Q: The target is a Clostridium protein N-acetyltransferase of the RimJ/RimL family.

Target sequence: MRRVESKDSDILFKWINDEEVIKNSRYMKGKSLEEFDEWFQKRINNKNVYMFILEKENNYIGQINFEIINREAIINYSIDREFRNKGFGKELVKYIQDFIYDELKDVEKIVAYIRNSNIPSIKVFESLGFISEIYEKDAVKLQNNISRDK

Starting minibinder, 92 residues: MTQKELEDALDDLFDEGVAIYEEGNEIMDNYKGTEEEIKELLKKIKQLKEIGIKMKELIEQLLPWFIDMNKYFLVLDQIEEFEKSVKELINQ

Predicted structure:
């Protein structure tokens, strides 16, 4: 796991426009290159946004990102189509739980909004202790309150 | 309004809501129970509710085209929780 850098724009552009990623996201539409470049620059320059990429043996496996909003972190992740259903989603989310717990002491809750049809993603979050609830007609809200001993 | 104009207006409301929520959190963290604190927290409830209404209206206009709306839903949820948190704090 490493922080995203400007050189990663091509792989992130590929993933944001992946048909399965779009189908599994709420109201997501693909981005033109111009739209993506503007979006990417805003996010990489936002101090409250954290973006990570999982790279193994020169393979780009997936990305996970979050934004801190009022002591809560909202997560989004995606896995390259060649690496899905191999446990990498859980690896990404677990890494972020540990990163937030260790490095971001002021964050009190982690949240994700997942389409109710995206069962694999929901199970990843639930396996890591997130509690799900129905959110509108088409999604579940997943949340995990961060309890810090001491 | 264009899609970009709607997105920019929504982001302005988002930023305003986050700032007011943070100010409210600071008051609640240091709460001593003064009339000034209570008056300020009640004012912030009203401000946040107005922001929430406007955000919902813009979100509805953007639903067919907007890609990254989950952060706005989180802020709307936080706005609802803010009033509950203030009432619990005042009534202890």
């Amino acid at each position: 796991m490493r922080r995203v850098e400007s050189k990663d724009s091509d792989i992130l552009f590929k993933w944001i426009n992946d048909e399965e990623v779009i189908k599994n996201s709420r109201y997501m539409k693909g981005k033109s290159l111009e739209e993506f470049d503007e979006w990417f620059q805003k996010r990489i320059n936002n101090k409250n946004v954290y973006m990570f990429i999982l790279e193994k043996e020169n393979n780009y496996i997936g990305q996970i990102n979050f934004e801190i909003i009022n002591r809560e972190a909202i997560i989004n992740y995606s896995i390259d189509r060649e690496f899905r259903n191999k446990g990498f989603g859980k690896e990404l989310v677990k890494y972020i739980q540990d990163f937030i717990y260790d490095e971001l002491k002021d964050v009190e809750k982690i949240v994700a909004y997942i389409r109710n049809s995206n069962i694999p993603s929901i199970k990843v979050f639930e396996s890591l202790g997130f509690i799900s609830e129905i959110y509108e007609k088409d999604a579940v809200k997943l949340q995990n309150n961060i309890s810090r001993d001491k | 309004m264009t899609q970009k104009e709607l997105e920019d207006a929504l982001d302005d409301l988002f930023d305003e809501g986050v700032a007011i929520y943070e100010e409210g959190n600071e008051i609640m963290d240091n709460y001593k129970g003064t009339e000034e604190e209570i008056k300020e927290l009640l004012k912030k409830i009203k401000q946040l509710k107005e922001i929430g209404i406007k955000m919902k209206e813009l979100i509805e206009q953007l639903l067919p085209w907007f890609i990254d709306m989950n952060k706005y839903f989180l802020v709307l949820d936080q706005i609802e929780e803010f009033e509950k948190s203030v009432k619990e704090l005042i009534n202890q």

Where does the binder sit?

A: Its first and third helices lie against target strands carrying Ile69, Tyr113 and Tyr135, and the stretch just before helix 3 meets the target loop around Tyr27. All structures and outcomes here are computed, so each verdict reflects a prediction and not an experiment. Each variant is compared with the template, the best design so far.

Q: What do L74Y and E81N do?

A: The variant ranks far worse. In the template, binder Leu74 on helix 3 nestles among target Ile69, Glu72, Ile74, Val111 and Tyr113, while binder Glu81 has no steady partner. The variant cannot be placed reliably. Tyrosine may be too bulky, though the two changes are not separated.

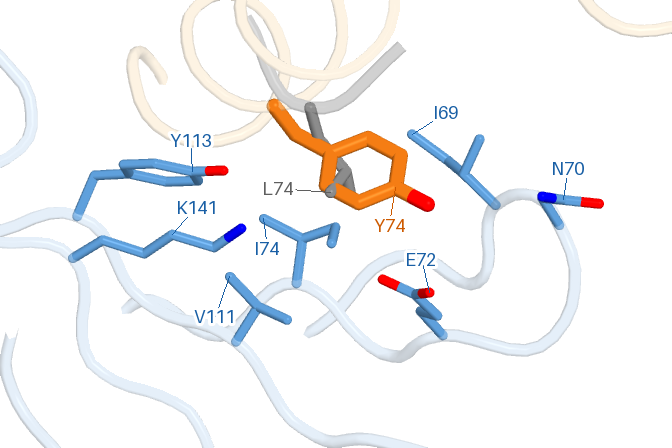
L74Y, with the old side chain gray, the new one orange, and target residues including Ile69, Val111 and Tyr113 blue. Each close-up shows one of several predicted models, with close polar atoms joined by dashes; the text follows the consensus of the predictions, so the two can differ.

Q: And F66G, in the loop before helix 3?

A: Predicted binding is improved, and this becomes the template. Binder Phe66 only grazes target Tyr27 and Met28, and glycine grazes Tyr27 and Lys29. Binder Phe73 also loses contact with target Tyr113. The contacts offer no clear explanation, but glycine may let the loop settle more easily.

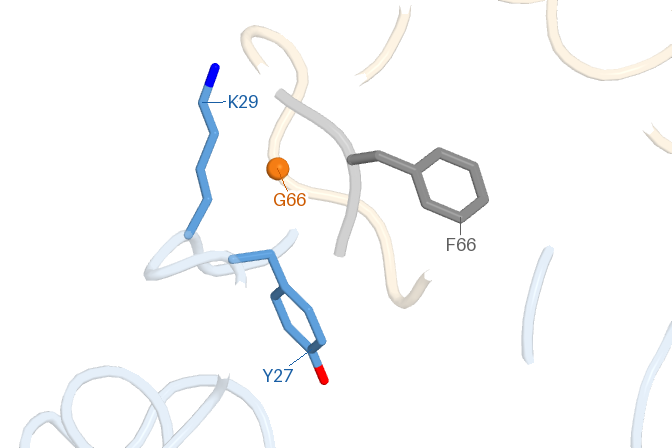
F66G beside target Tyr27 and Lys29.

Q: What about L74M with Q78N?

A: Computed binding goes down sharply. Binder Met74 keeps most of leucine's packing. Binder Gln78 hydrogen-bonds to target Asn70, Glu72 and the Ile69 backbone, whereas asparagine keeps only the Glu72 bond. Its shorter reach may be responsible, although methionine could contribute.

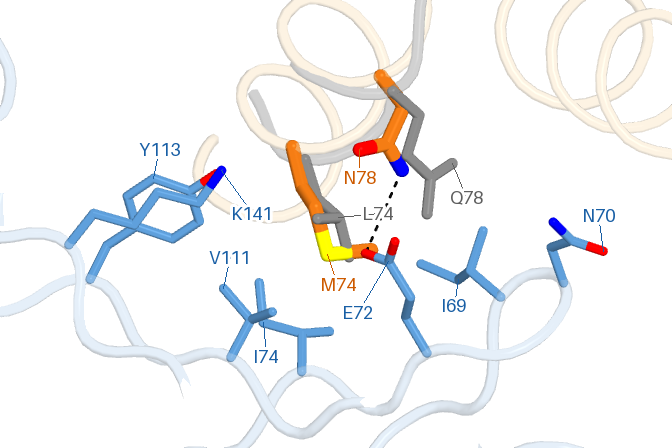
L74M and Q78N with target Ile69, Asn70, Glu72 and Tyr113.

Q: How does L74W fare alone?

A: It ranks far worse. Leucine's snug fit against the target strands gives way to no dependable binding arrangement, which suggests this mostly hydrophobic hollow cannot hold a large ring.

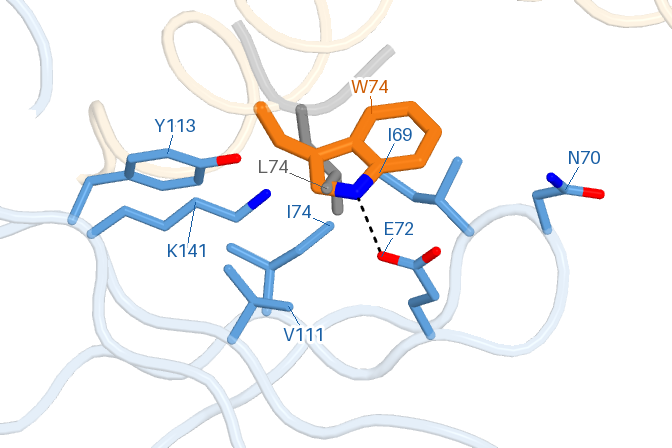
L74W among target Ile69, Ile74, Val111 and Tyr113.

Q: What does V18W do on helix 1?

A: The predicted effect is negative. Binder Val18 hardly reaches target Ile69 and Asn70, while tryptophan rests on both, and binder Lys71 gains a salt bridge to target Glu67. These added contacts leave the decline unexplained.

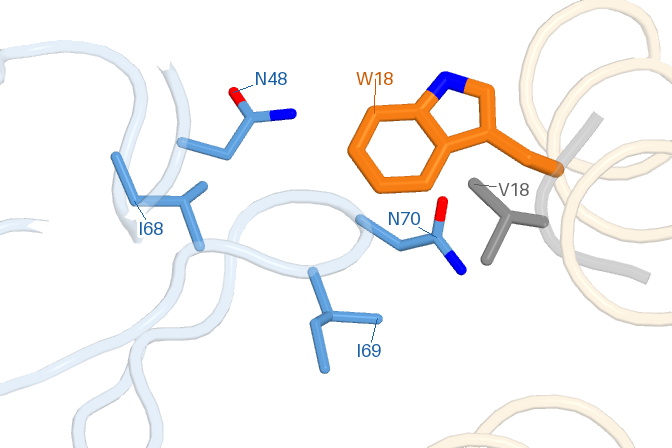
V18W near target Asn48, Ile68, Ile69 and Asn70.

Q: And D29Y with Q78N?

A: Predicted binding is greatly reduced. The template has a salt bridge from binder Asp29 to target Arg71, plus the hydrogen bonds of binder Gln78, while the variant has no trustworthy placement. Losing the charge and shortening the amide could both matter.

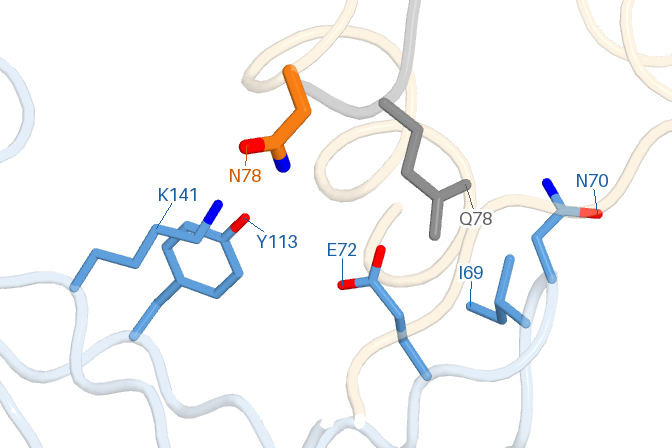
Q78N, laid onto the template's pose, with target Ile69, Asn70 and Glu72.

Q: What happens with W65Y and K71R?

A: The pair ranks better, and both changes enter the template. Binder position 65 only brushes target Lys29 with either ring. Binder Lys71 makes marginal contact, whereas arginine forms a salt bridge with target Glu67, and binder Phe73 regains target Tyr113. Arginine's long, charged side chain is a plausible cause, but is not tried alone.

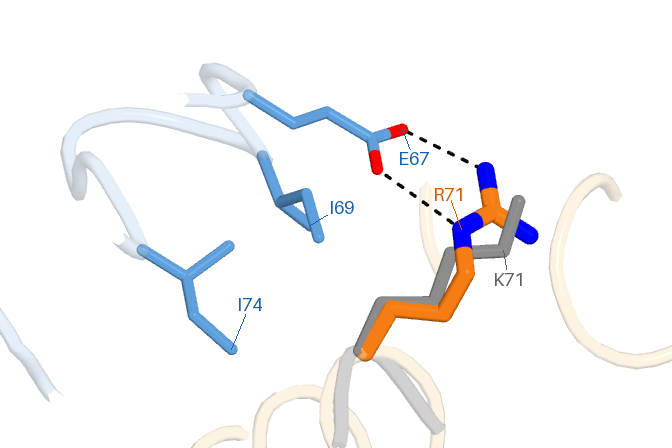
K71R with target Glu67, Ile69 and Ile74.

Q: How about D29E and L74V?

A: Predicted binding is essentially unchanged, so the template stays. Binder Glu29 preserves the salt bridge to target Arg71. Binder Val74 still meets target Ile69, Ile74 and Tyr113, though not Glu72 or Val111. A smaller aliphatic side chain seems tolerable here.

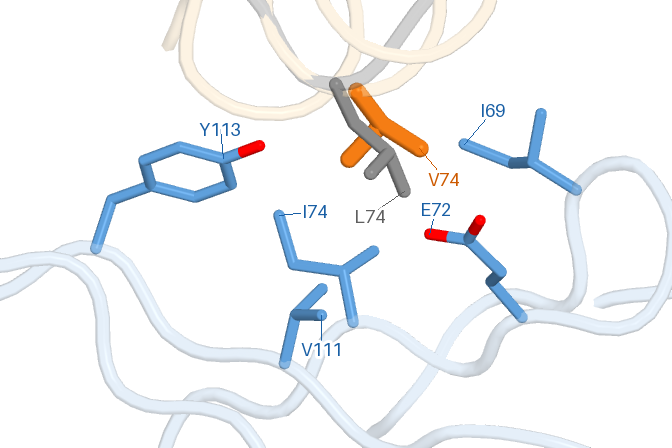
L74V among target Ile69, Ile74, Val111 and Tyr113.

Q: What of E22R with Q78A?

A: This variant is predicted to weaken binding. Binder position 22 only skims target Asn70 with either charge. Binder Ala78 loses all of glutamine's hydrogen bonds and packing, making it the likelier cause.

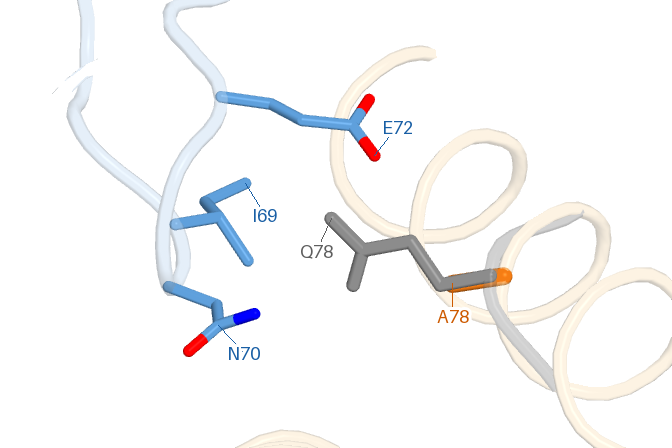
Q78A facing target Ile69, Asn70 and Glu72.

Q: And L63D with F73I?

A: It ranks about the same and is not carried forward. Both binder positions give up packing against target Tyr27, but binder Ile73 still lies on target Tyr113 and Tyr135. The changes could each be neutral, or could offset one another.

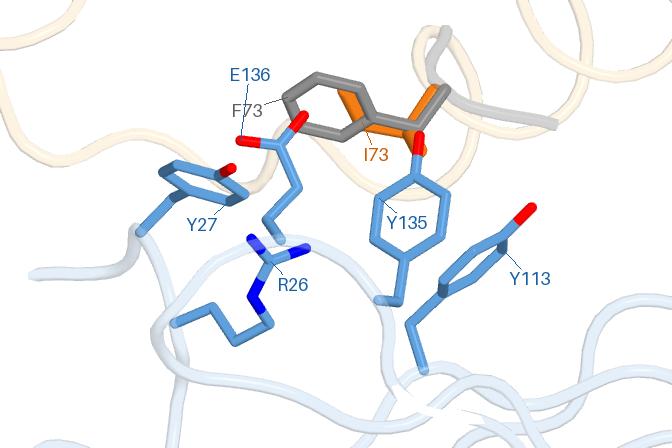
F73I with target Tyr27, Tyr113 and Tyr135.

Q: What do G66L and D77T do?

A: Computed binding goes down. In the current template, binder Gly66 makes backbone hydrogen bonds with target Met28 and Lys29, which leucine loses. Binder Asp77 hydrogen-bonds to target Tyr113 and Tyr135 and pairs with Lys141, while neutral threonine keeps only the Tyr113 bond. Either loss could account for the result.

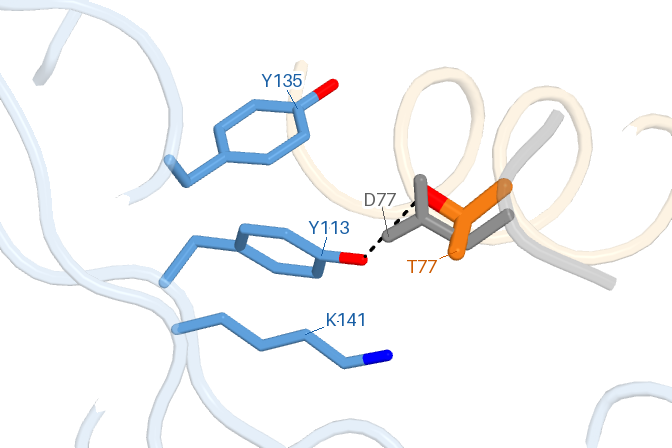
D77T with target Tyr113, Tyr135 and Lys141.

Q: How does F14A with D68S fare?

A: The predicted effect is strongly negative. Binder Phe14 covers target Ile69, which alanine cannot reach. In the binder loop, Asp68 lies against target Met28, while serine shifts to Tyr27. Binder Gln78 also loses its hydrogen bond to target Glu72. Lost hydrophobic cover may matter most, but neither change is isolated.

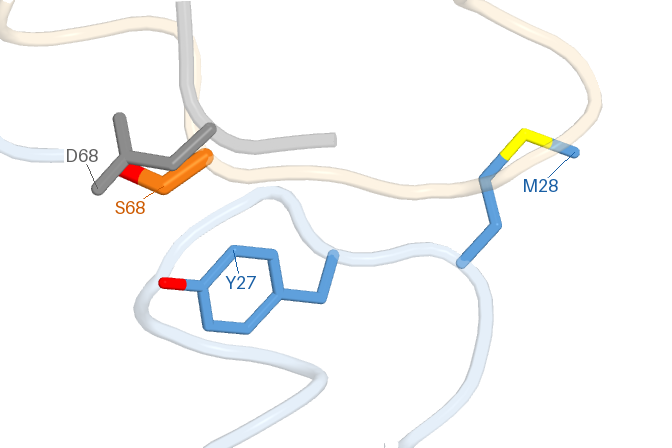
D68S beside target Tyr27 and Met28.

Q: What about Y21L with F73I?

A: Computed binding goes up, making this the template. Binder Leu21 largely withdraws from target Asn70, where tyrosine rested, while binder Glu22 now packs against that asparagine and binder Asn25 hydrogen-bonds to it. Binder Ile73 keeps target Tyr113 and Tyr135 but leaves Tyr27, which binder Asn70 picks up. Smaller side chains may let their neighbours approach, though the credit belongs to the pair.

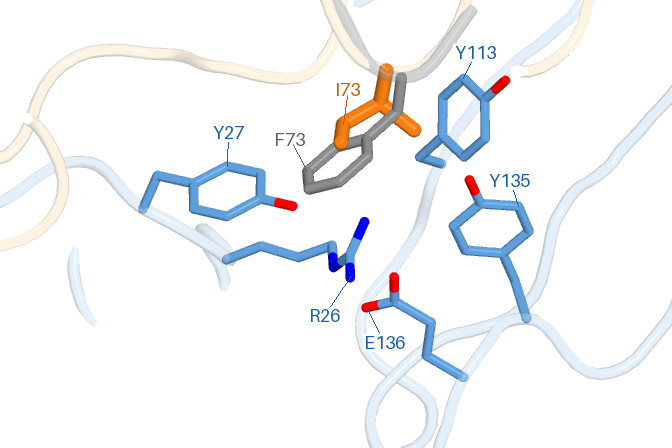
F73I near target Arg26, Tyr27, Tyr113 and Tyr135.

Q: And L21Y with M69Q?

A: The variant ranks worse. Binder Tyr21 returns to target Asn70, and binder Glu22 and Asn25 lose their contacts there. Binder Met69 lies against target Tyr27, whereas the more polar glutamine only grazes Arg26. Both patches may pay a price.

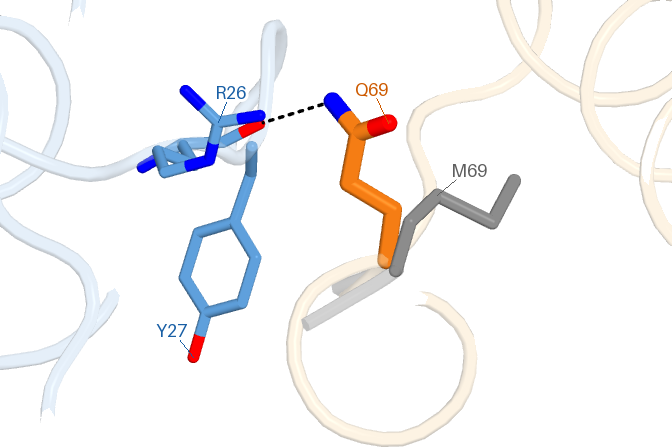
M69Q beside target Arg26 and Tyr27.

Q: What does D77I do by itself?

A: Predicted binding is reduced. Isoleucine touches target Tyr113 and Tyr135 but cannot reproduce aspartate's hydrogen bonds to them or its salt bridge to Lys141. Binder Glu81 also loses its bridges to target Lys109 and Lys141. Packing apparently cannot replace an acid among these hydroxyls and positive charges.

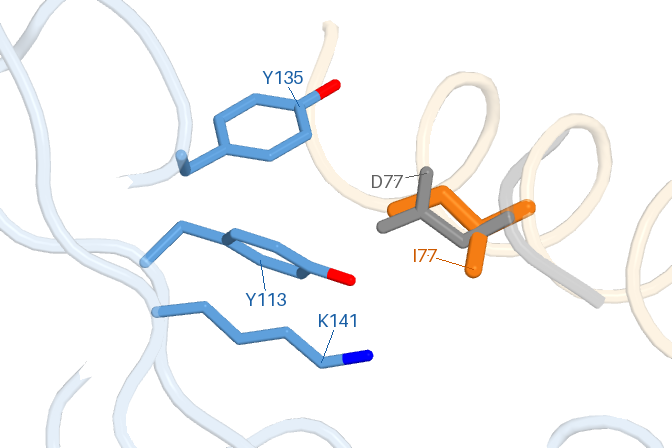
D77I facing target Tyr113, Tyr135 and Lys141.

Q: How about N70L with I73F?

A: Together they are predicted to weaken binding. Binder Leu70 keeps target Tyr113 but loses Tyr27, while binder Phe73 trades target Tyr113 and Tyr135 for Tyr27. Binder Asp77 also loses its hydrogen bond to target Tyr135, suggesting that helix 3 sits less well on the strands.

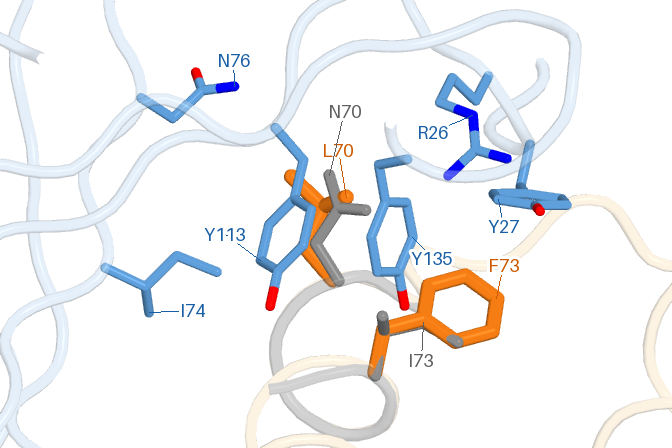
I73F and N70L with target Tyr27, Tyr113 and Tyr135.

Q: What happens with R71I and Q78F?

A: This variant ranks far worse. Binder Ile71 exchanges the salt bridge to target Glu67 for contact with Ile69. Binder Phe78 lies on target Ile69, Asn70 and Glu72 without glutamine's hydrogen bonds. Both changes remove polar partners, which probably costs more than the packing returns.

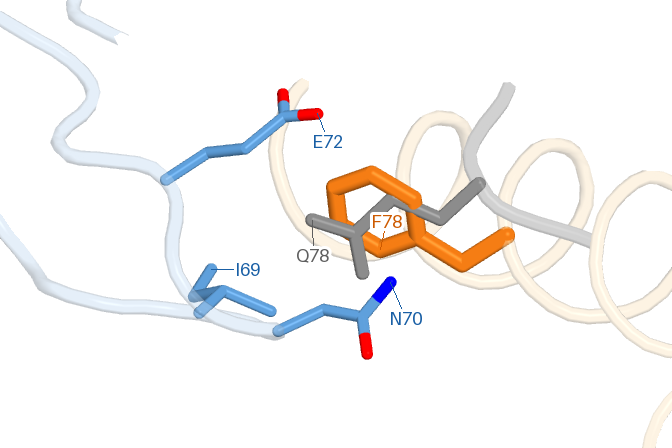
Q78F against target Ile69, Asn70 and Glu72.

Q: Which design is best overall?

A: The one carrying Y21L, W65Y, F66G, K71R and F73I. It ranks far better than the start, and its interface is predicted with confidence.

Final sequence: MTQKELEDALDDLFDEGVAILEEGNEIMDNYKGTEEEIKELLKKIKQLKEIGIKMKELIEQLLPYGIDMNRYILVLDQIEEFEKSVKELINQ

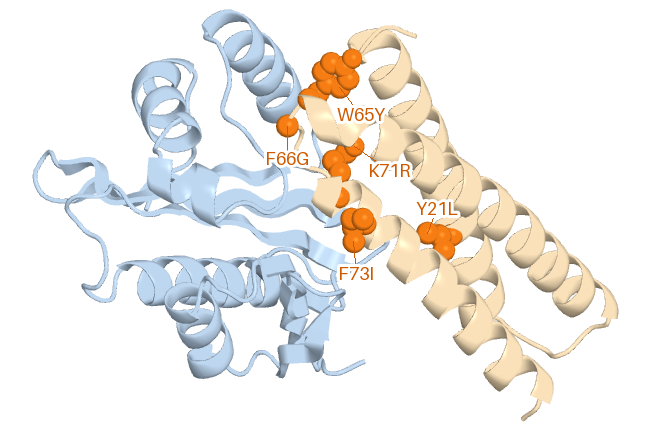
The final complex, with the target pale blue, the binder pale orange and side chains that differ from the start as orange spheres.

Q: What does this target want from a binder?

A: The predictions favor an interface centred on helix 3. Binder position 74 suits a compact aliphatic side chain, leucine or apparently valine. Binder Asp77 supplies an acid for target Tyr113, Tyr135 and Lys141, and binder Gln78 an amide long enough to reach target Asn70 and the Ile69 backbone, although Gln78 is only changed alongside other positions.

Around that core, they favor glycine at binder position 66. With less certainty, since the evidence comes from paired changes, they also favor binder Arg71 opposite target Glu67, an acid at binder position 29, hydrophobic cover from binder Phe14 and Met69, and binder Leu21 with Ile73. They argue against large rings at binder positions 18 and 74, shortening Gln78, and trading hydrogen bonds or salt bridges for hydrophobic contact alone.